Researcher: The site on our target, a bacterial core-binding (CB) domain-containing protein, mixes hydrophobic side chains with charged and polar ones across helices and loops. How does a nanobody cover the greasy parts while accommodating the charges?

The target sequence is MRAFRSDVLGFDAWCRGRGEQTVPARPEAIAAFLKDRGEKGAAPTWLARRKASLAKLHRLCRLPDPTVDDLVKLTLAALRREKGVAQKQAQP

The starting nanobody is QVQLVESGGGLVQPRGSLRLSCAASGFIDIILIMSWYRQAPGKEREMVSTIFLLGGGTNYSDSVKGRFTISRDNAKNTVYLHMNSLKPEDTAVYYCNAKDFDGSPWGQGTQVTVSS

In silico complex, binder last:
């Protein structure tokens, strides 16, 4: 399956526009990426898959997993809460 | 199916310099990481330096910081290890390792000998 490769390359393109390293990724860069894509309409399941792919990338490279950092976890939780509220408002 | 060939090893005097090359060939997809490892007789293989090919970045073991520099030439699919201020303790077989989406191939190794 090419989804993992595609997810990594999408994050890489985002990082290059901001001078960030794709691997090893800083937790701050991952959090910013998820927030940026979430604000542009990405669904929580889409965001969770990208987080999972970035975790897999670091495992494949035998590096510590930056996605376990609280900054990443709290960013996803906030985006899920915002989309849940927005979803309820759109369907009164 | 990425194949790695190291070259540039040899005999060198203390405080001398040497440049190792690791050339990648075969069917090459995106390489994520290229690393240099070394193994002296009777010792475990140890990381020397790593270059992260997505977004950049380099890492060095404490024993080589300030003396060794890893660099790349994307046009030639080649990574270099520039070794300066060589010491007898740097004597080892030096191996190149790559990590891509499919595997983690190793080269055959190149001998570096620093005379005492």
């Amino acid at each position: 399956m090419r989804a993992f490769r595609s997810d990594v390359l999408g994050f890489d393109a985002w990082c290059r526009g901001r001078g960030e390293q794709t691997v090893p990724a800083r937790p701050e860069a991952i959090a910013a990426f998820l927030k940026d894509r979430g604000e542009k309409g990405a669904a929580p399941t889409w965001l969770a898959r990208r987080k999972a792919s970035l975790a897999k990338l670091h495992r494949l490279c035998r590096l510590p997993d930056p996605t376990v950092d609280d900054l990443v976890k709290l960013t996803l939780a906030a985006l899920r809460r915002e989309k849940g509220v927005a979803q309820k408002q759109a369907q009164p | 199916q990425v194949q790695l060939v190291e070259s540039g090893g040899g005999l060198v005097q203390p405080r001398g310099s040497l440049r190792l090359s690791c050339a990648a060939s075969g069917f090459i997809d995106i390489i994520l990481i290229m690393s240099w490892y070394r193994q002296a007789p009777g010792k475990e293989r140890e990381m020397v330096s790593t270059i992260f090919l997505l977004g950049g970045g380099t890492n060095y073991s404490d024993s080589v910081k300030g003396r060794f520099t890893i660099s790349r030439d994307n046009a030639k699919n080649t990574v270099y290890l520039h070794m300066n201020s060589l010491k007898p303790e740097d004597t080892a077989v030096y191996y190149c390792n790559a990590k891509d989406f499919d595997g983690s191939p190793w080269g055959q190794g190149t001998q570096v000998t620093v005379s005492s």

Modeller: All structures and binding changes here are computed predictions, not experimental observations. Numbering runs sequentially along each chain, with no antibody scheme. The target's helices present F4, R5, V8, L9, D12, L57, L60 and C61, and its loops present Q21 to P24, R62 and L63.

Researcher: Take the binder mutations F52L and F101Y. F52 in CDR2 rests on the target's P24 and L63, and F101 in CDR3 on F4, R5 and V8. Is the pair neutral for binding?

Modeller: No, it is predicted to be very detrimental, so the starting design remains the current lead. No reliable pose emerges. Losing one ring and adding a hydroxyl to the other could each disturb hydrophobic packing.

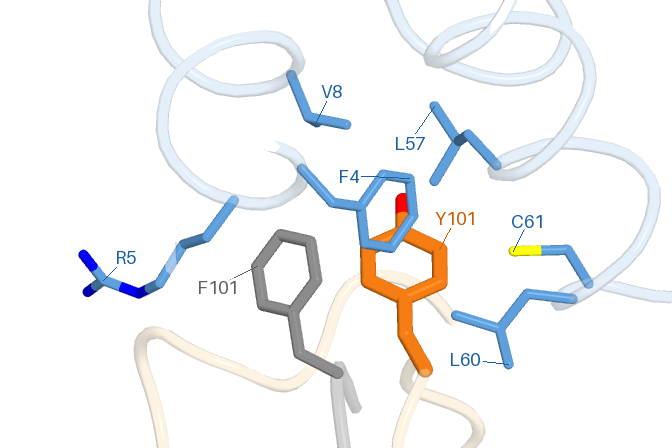
F101Y laid onto the earlier pose near F4, R5 and V8, with the old side chain gray, the new one orange and target residues blue. Here and below, any dashes link polar atoms that lie close in one sampled model; the text follows the consensus of the predictions, so the two can differ.

Researcher: Next come I30F and L54Y. I30 in CDR1 touches the target's L9, while L54 lies against T22 and shares a backbone hydrogen bond with it. Should this variant bind worse than the current lead?

Modeller: Yes, far worse in the prediction, with no dependable pose. Aromatic rings may be too bulky here, though neither mutation can be blamed individually.

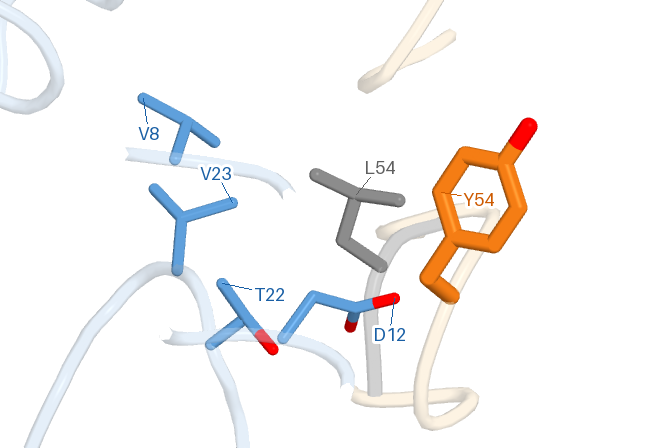
L54Y laid onto the earlier pose near the target's V8, D12, T22 and V23.

Researcher: Would you expect I33A, G57V and S104D to destabilise the complex? I33 sits on the target's C61, G57 grazes Q21, and S104 has no lasting contact.

Modeller: No, the complex is predicted to be stabilised, and this becomes the current lead. A33 only brushes C61, but V57 packs against Q21 and P24, and D104 forms a salt bridge with R62. The binder's N97 also hydrogen-bonds to R62. Added packing and charge pairing plausibly help, though the credit belongs to the set.

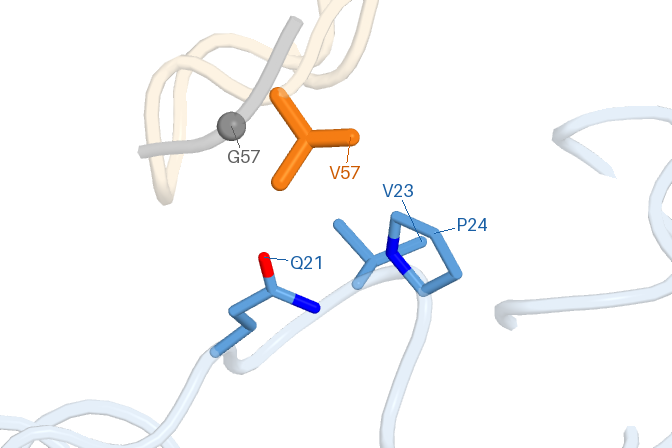
G57V beside the target's Q21, V23 and P24.

Researcher: Are I30R and D104T neutral together? I30 covers the target's L9, and D104 makes that salt bridge to R62.

Modeller: No, they are predicted to be severely detrimental, and the binder has no trustworthy placement. Threonine cannot supply the negative charge, and arginine would put a positive one by the target's L9 and R5. Either could be responsible.

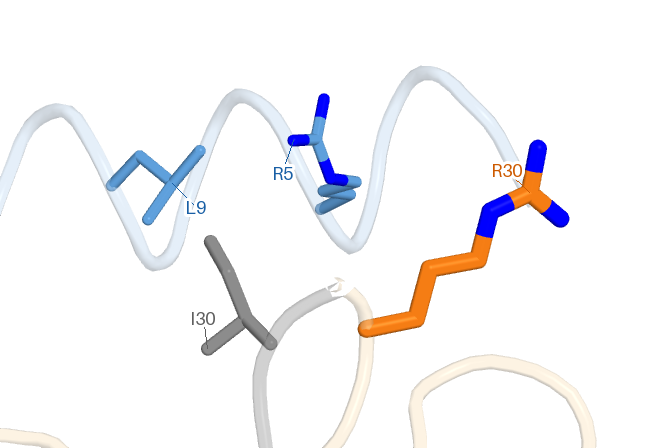
I30R near the target's R5 and L9.

Researcher: Should L32T bind worse than the current lead? L32 in CDR1 leans on the target's L57.

Modeller: Yes, predicted binding is much worse, without a convincing pose. This mutation stands alone, so position 32 matters. Threonine is probably too short and polar to replace leucine's hydrophobic contact.

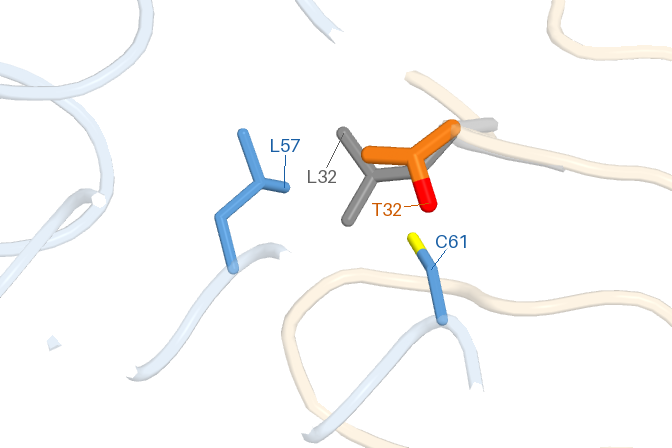
L32T laid onto the earlier pose near the target's L57 and C61.

Researcher: Would G55S destabilise the complex? G55 in CDR2 has no consistent contact with the target.

Modeller: No, the modelled complex is more stable, and the current lead now includes S55. The serine packs against Q21 and hydrogen-bonds to the backbone of V23, although the binder's N97 loses its bond to R62. A small polar side chain seems well suited to the exposed backbone of this target loop.

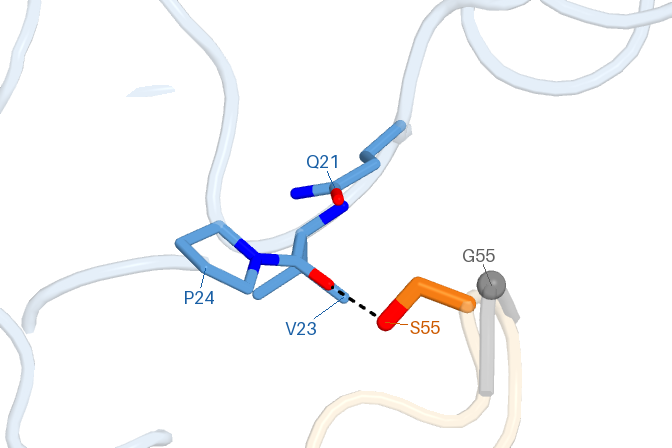
G55S beside the target's Q21, V23 and P24.

Researcher: Is combining V57Y with F101L neutral? V57 rests on the target's P24, and F101 on F4, R5 and V8.

Modeller: No, the computed effect is strongly detrimental. Y57 still meets P24, and the binder's D29 gains packing against R5, but L101 reaches only F4 and R5. Uncovering V8 may be costly, though the larger residue at 57 could also contribute.

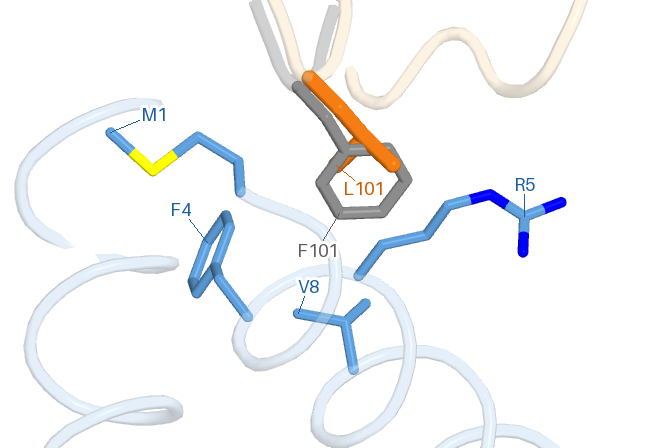
F101L near the target's M1, F4, R5 and V8.

Researcher: D102 in CDR3 has no regular partner on the target. Should D102F bind worse than the current lead?

Modeller: No, it is predicted to bind about the same, and the lead keeps D102. The new ring touches the target's M1. Chain ends are often mobile, which may be why this extra contact brings no clear gain.

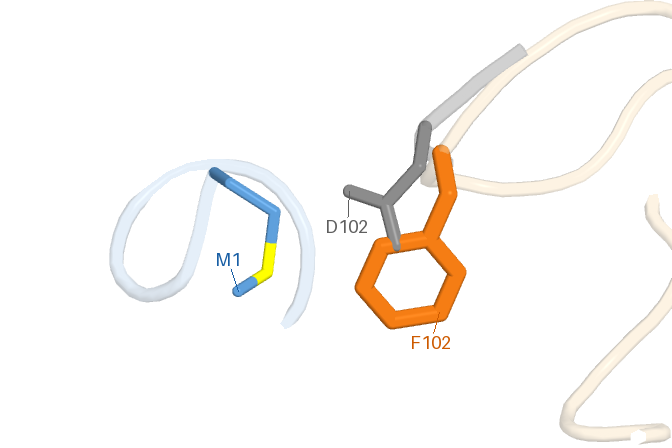
D102F beside the target's M1.

Researcher: Would you expect F101Y by itself to destabilise the complex? The phenylalanine lies across the target's F4, R5 and V8.

Modeller: Yes, the complex is predicted to be destabilised. Y101 contacts M1, F4, K56 and L60 and hydrogen-bonds to K56, but leaves R5 and V8. The binder's L32 picks up L60, while S55 loses its packing on Q21. The hydroxyl appears to redirect the ring, and the new hydrogen bond seemingly fails to repay the lost packing.

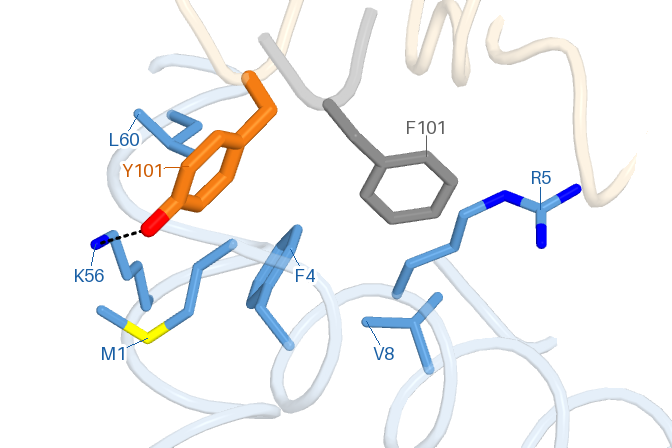
F101Y among the target's M1, F4, R5, V8, K56 and L60.

Researcher: Is I30F with S55G neutral? I30 touches the target's L9, and S55 engages Q21 and the V23 backbone.

Modeller: No, it is detrimental in the prediction. F30 spreads over F4, R5, V8 and L9, while G55 makes no lasting contact. Since serine improves on glycine as a single mutation, removing it probably explains at least part of the decline. The ring's own effect is unresolved.

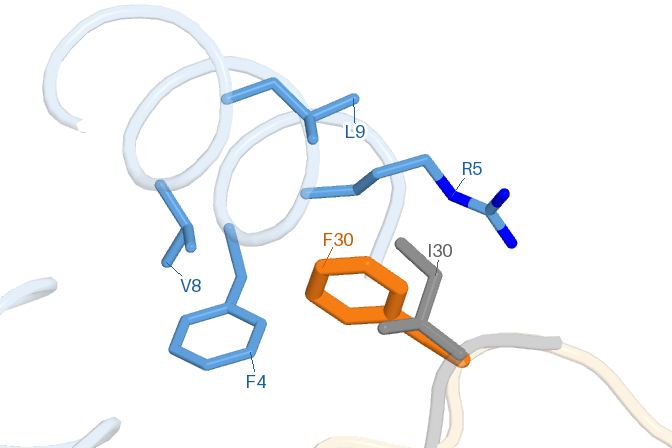
I30F near the target's F4, R5, V8 and L9, with the old binder laid onto the new pose.

Researcher: Should I30F with L32K bind worse than the current lead? The original residues contact the target's L9 and L57, respectively.

Modeller: Yes, it is expected to bind far worse, and no credible pose is found. A charged lysine facing L57 is a likely problem, consistent with the result for polar threonine there, but F30 may share the blame.

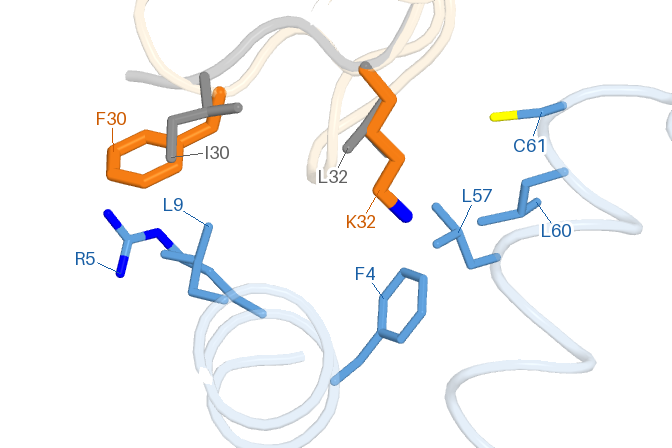
I30F and L32K laid onto the earlier pose near the target's F4, R5, L9, L57, L60 and C61.

Researcher: Would L54V destabilise the complex? L54 currently nestles against the target's T22 and V23.

Modeller: Yes, the predicted destabilisation is large. V54 contacts D12 and T22 but no longer V23, and neighbouring S55 stops packing against Q21. Valine is shorter and branches nearer the backbone, which may upset how CDR2 sits. Hydrophobicity alone appears insufficient here.

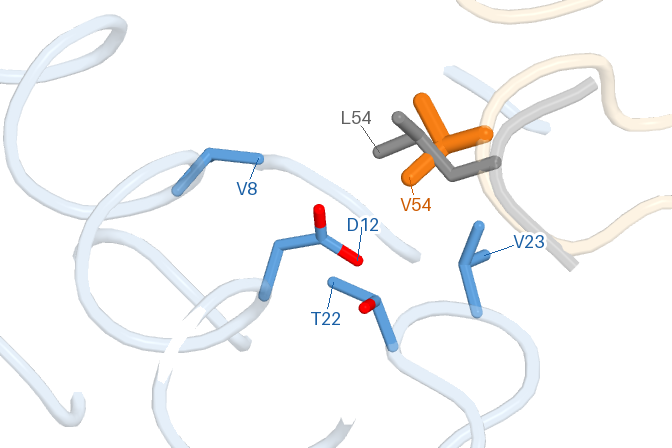
L54V near the target's V8, D12, T22 and V23.

Researcher: Are V57Y and K99D neutral together? V57 touches the target's P24, while K99 in CDR3 lies on L60, close to the like-charged R62.

Modeller: No, they are predicted to be highly detrimental, leaving no reliable pose. Aspartate would remove the repulsion, but also the long carbon chain covering L60. Tyrosine at 57 appears in another much poorer variant too, so the charge reversal cannot be singled out.

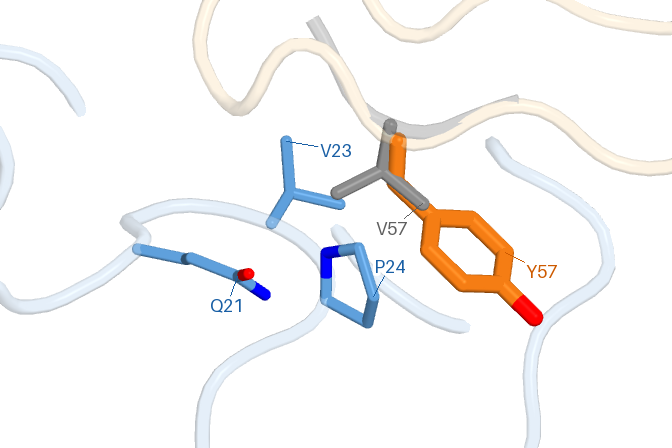
V57Y laid onto the earlier pose near the target's Q21, V23 and P24.

Researcher: Consider L54H, K99Q and F101Q. The original residues cover the target's T22 and V23, its L60, and its F4, R5 and V8, respectively. Should this variant bind worse than the current lead?

Modeller: Yes, far worse by prediction, and its placement is uncertain. Polar groups replace hydrophobic contacts at 54 and 101, and the side chain at 99 shortens. Together these probably remove too much packing.

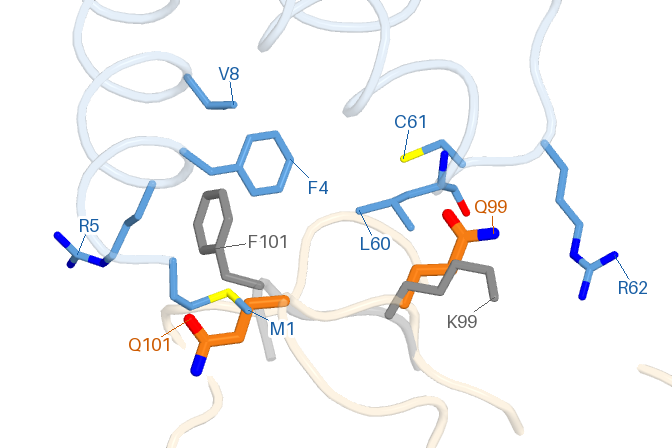
F101Q and K99Q laid onto the earlier pose near the target's F4, R5, V8, L60 and R62.

Researcher: Would you expect I30L and D102N to destabilise the complex? I30 meets the target's L9, and D102 has no stable contact.

Modeller: Yes, the computed complex is less stable. L30 still meets L9, and N102 just skims M1. The contacts don't explain the decline.

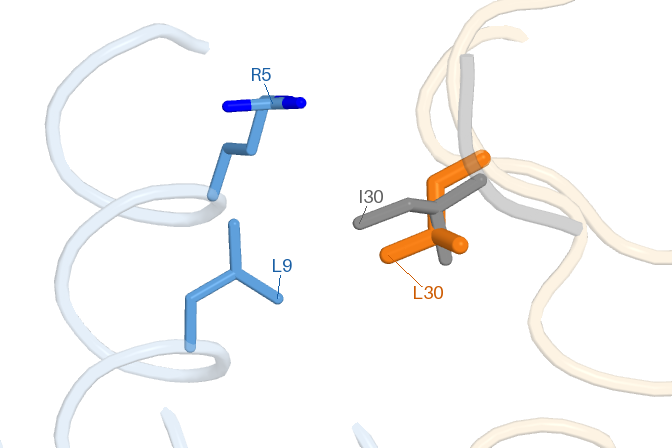
I30L beside the target's R5 and L9.

Researcher: Is F52Y with K99R neutral? F52 now contacts the target's V23, C61 and L63, and K99 lies on L60 near R62.

Modeller: No, it is predicted to be beneficial, and both mutations enter the current lead. Y52 keeps those contacts and adds P24. R99 packs against L60 and R62 and hydrogen-bonds to the L60 backbone, despite the like charge nearby. Preserving the ring and the long chain while extending their reach may be the advantage, but their contributions cannot be separated.

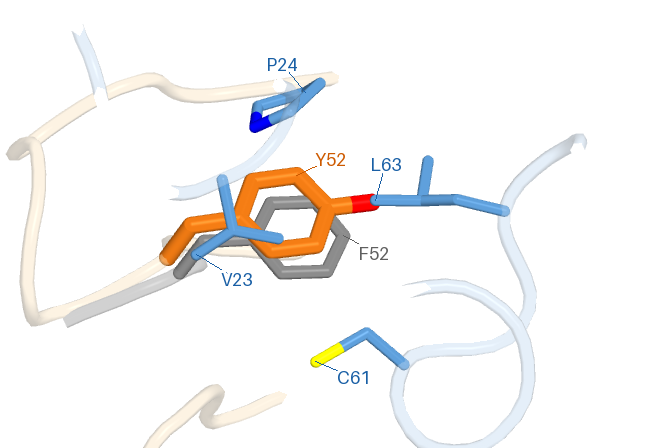
F52Y among the target's V23, P24, C61 and L63.

Researcher: Should Y52G with D104Q bind worse than the current lead? Y52 covers the target's V23, P24, C61 and L63, and D104 pairs with R62.

Modeller: Yes, predicted binding is far worse, with no well-defined pose. Glycine removes the whole ring and glutamine removes the charge, so the variant probably loses both packing and electrostatic support.

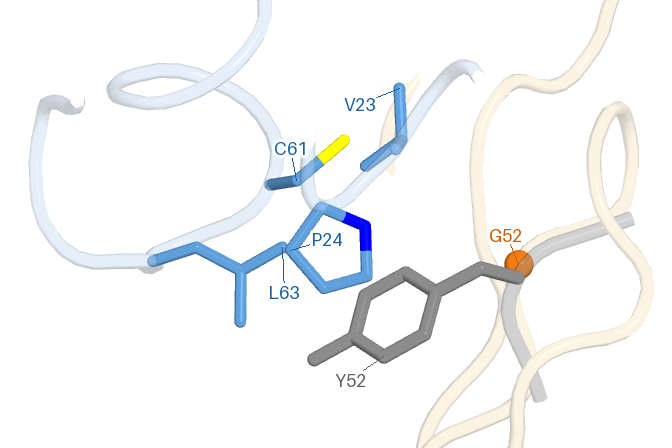
Y52G near the target's V23, P24, C61 and L63.

Researcher: Would L53I and G103S destabilise the complex? Neither L53 in CDR2 nor G103 in CDR3 keeps in contact with the target.

Modeller: No, the complex is predicted to be stabilised, and this becomes the current lead. Neither new residue makes a steady contact either. The binder's L54 gains packing against D12, and F101 against L9. Meanwhile the binder's Y37 loses a hydrogen bond to R62, and R99 loses its bond to the L60 backbone but is no longer close to R62's charge. The mutations may act indirectly, by reshaping the loops.

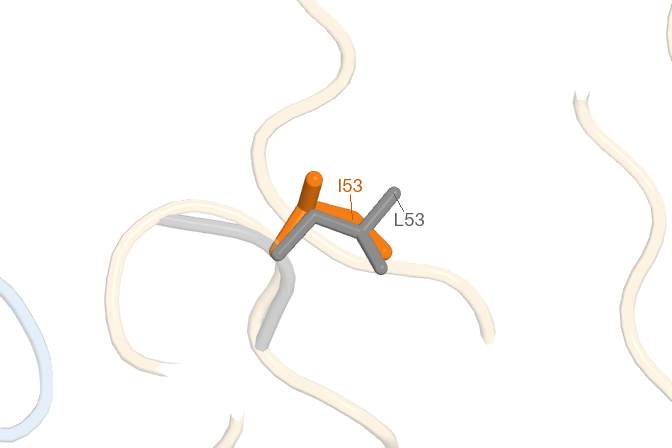
L53I, with no target residue close enough to be drawn.

Researcher: Which design is best overall?

Modeller: That last one, which carries I33A, F52Y, L53I, G55S, G57V, K99R, G103S and S104D. It is predicted to bind far better than the start, with a confidently modelled interface.

Its sequence is QVQLVESGGGLVQPRGSLRLSCAASGFIDIILAMSWYRQAPGKEREMVSTIYILSGVTNYSDSVKGRFTISRDNAKNTVYLHMNSLKPEDTAVYYCNARDFDSDPWGQGTQVTVSS

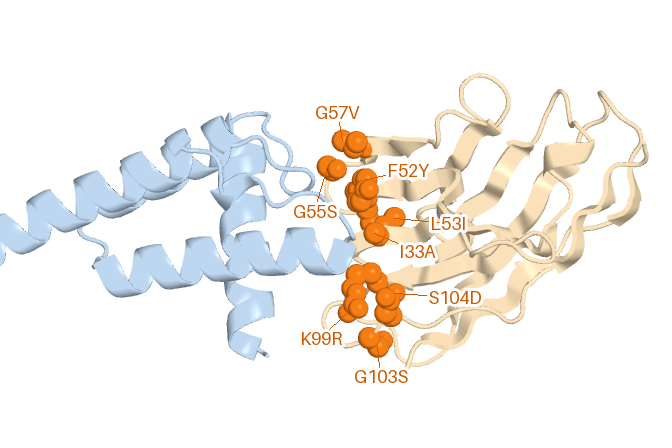
The final complex, with the target pale blue, the binder pale orange and side chains that differ from the start as orange spheres.

Researcher: So what does this target want from a binder?

Modeller: On the helices, the predictions favor hydrophobic cover: the binder's F101 over F4, R5, V8 and L9, its L32 against L57, and its I30 against L9. Along the target's loops, they favor an aromatic residue at 52 over V23, P24 and L63, leucine at 54 by D12 and T22, serine at 55 bonding to the V23 backbone, and compact valine at 57 by Q21 and P24.

The favored design also gives the target's arginines acidic partners, D29 for R5 and D104 for R62, with N97 hydrogen-bonding to R62 and the long chain of R99 covering L60.

Single mutations give the clearest evidence: keep serine at 55, and avoid threonine at 32, valine at 54 and tyrosine at 101. Combined mutations suggest, less certainly, avoiding replacement of I30, loss of the ring at 52, bulk at 57, shorter chains at 99 and loss of the charge at 104. Extra contacts alone do not ensure better predicted binding, especially when they displace existing packing.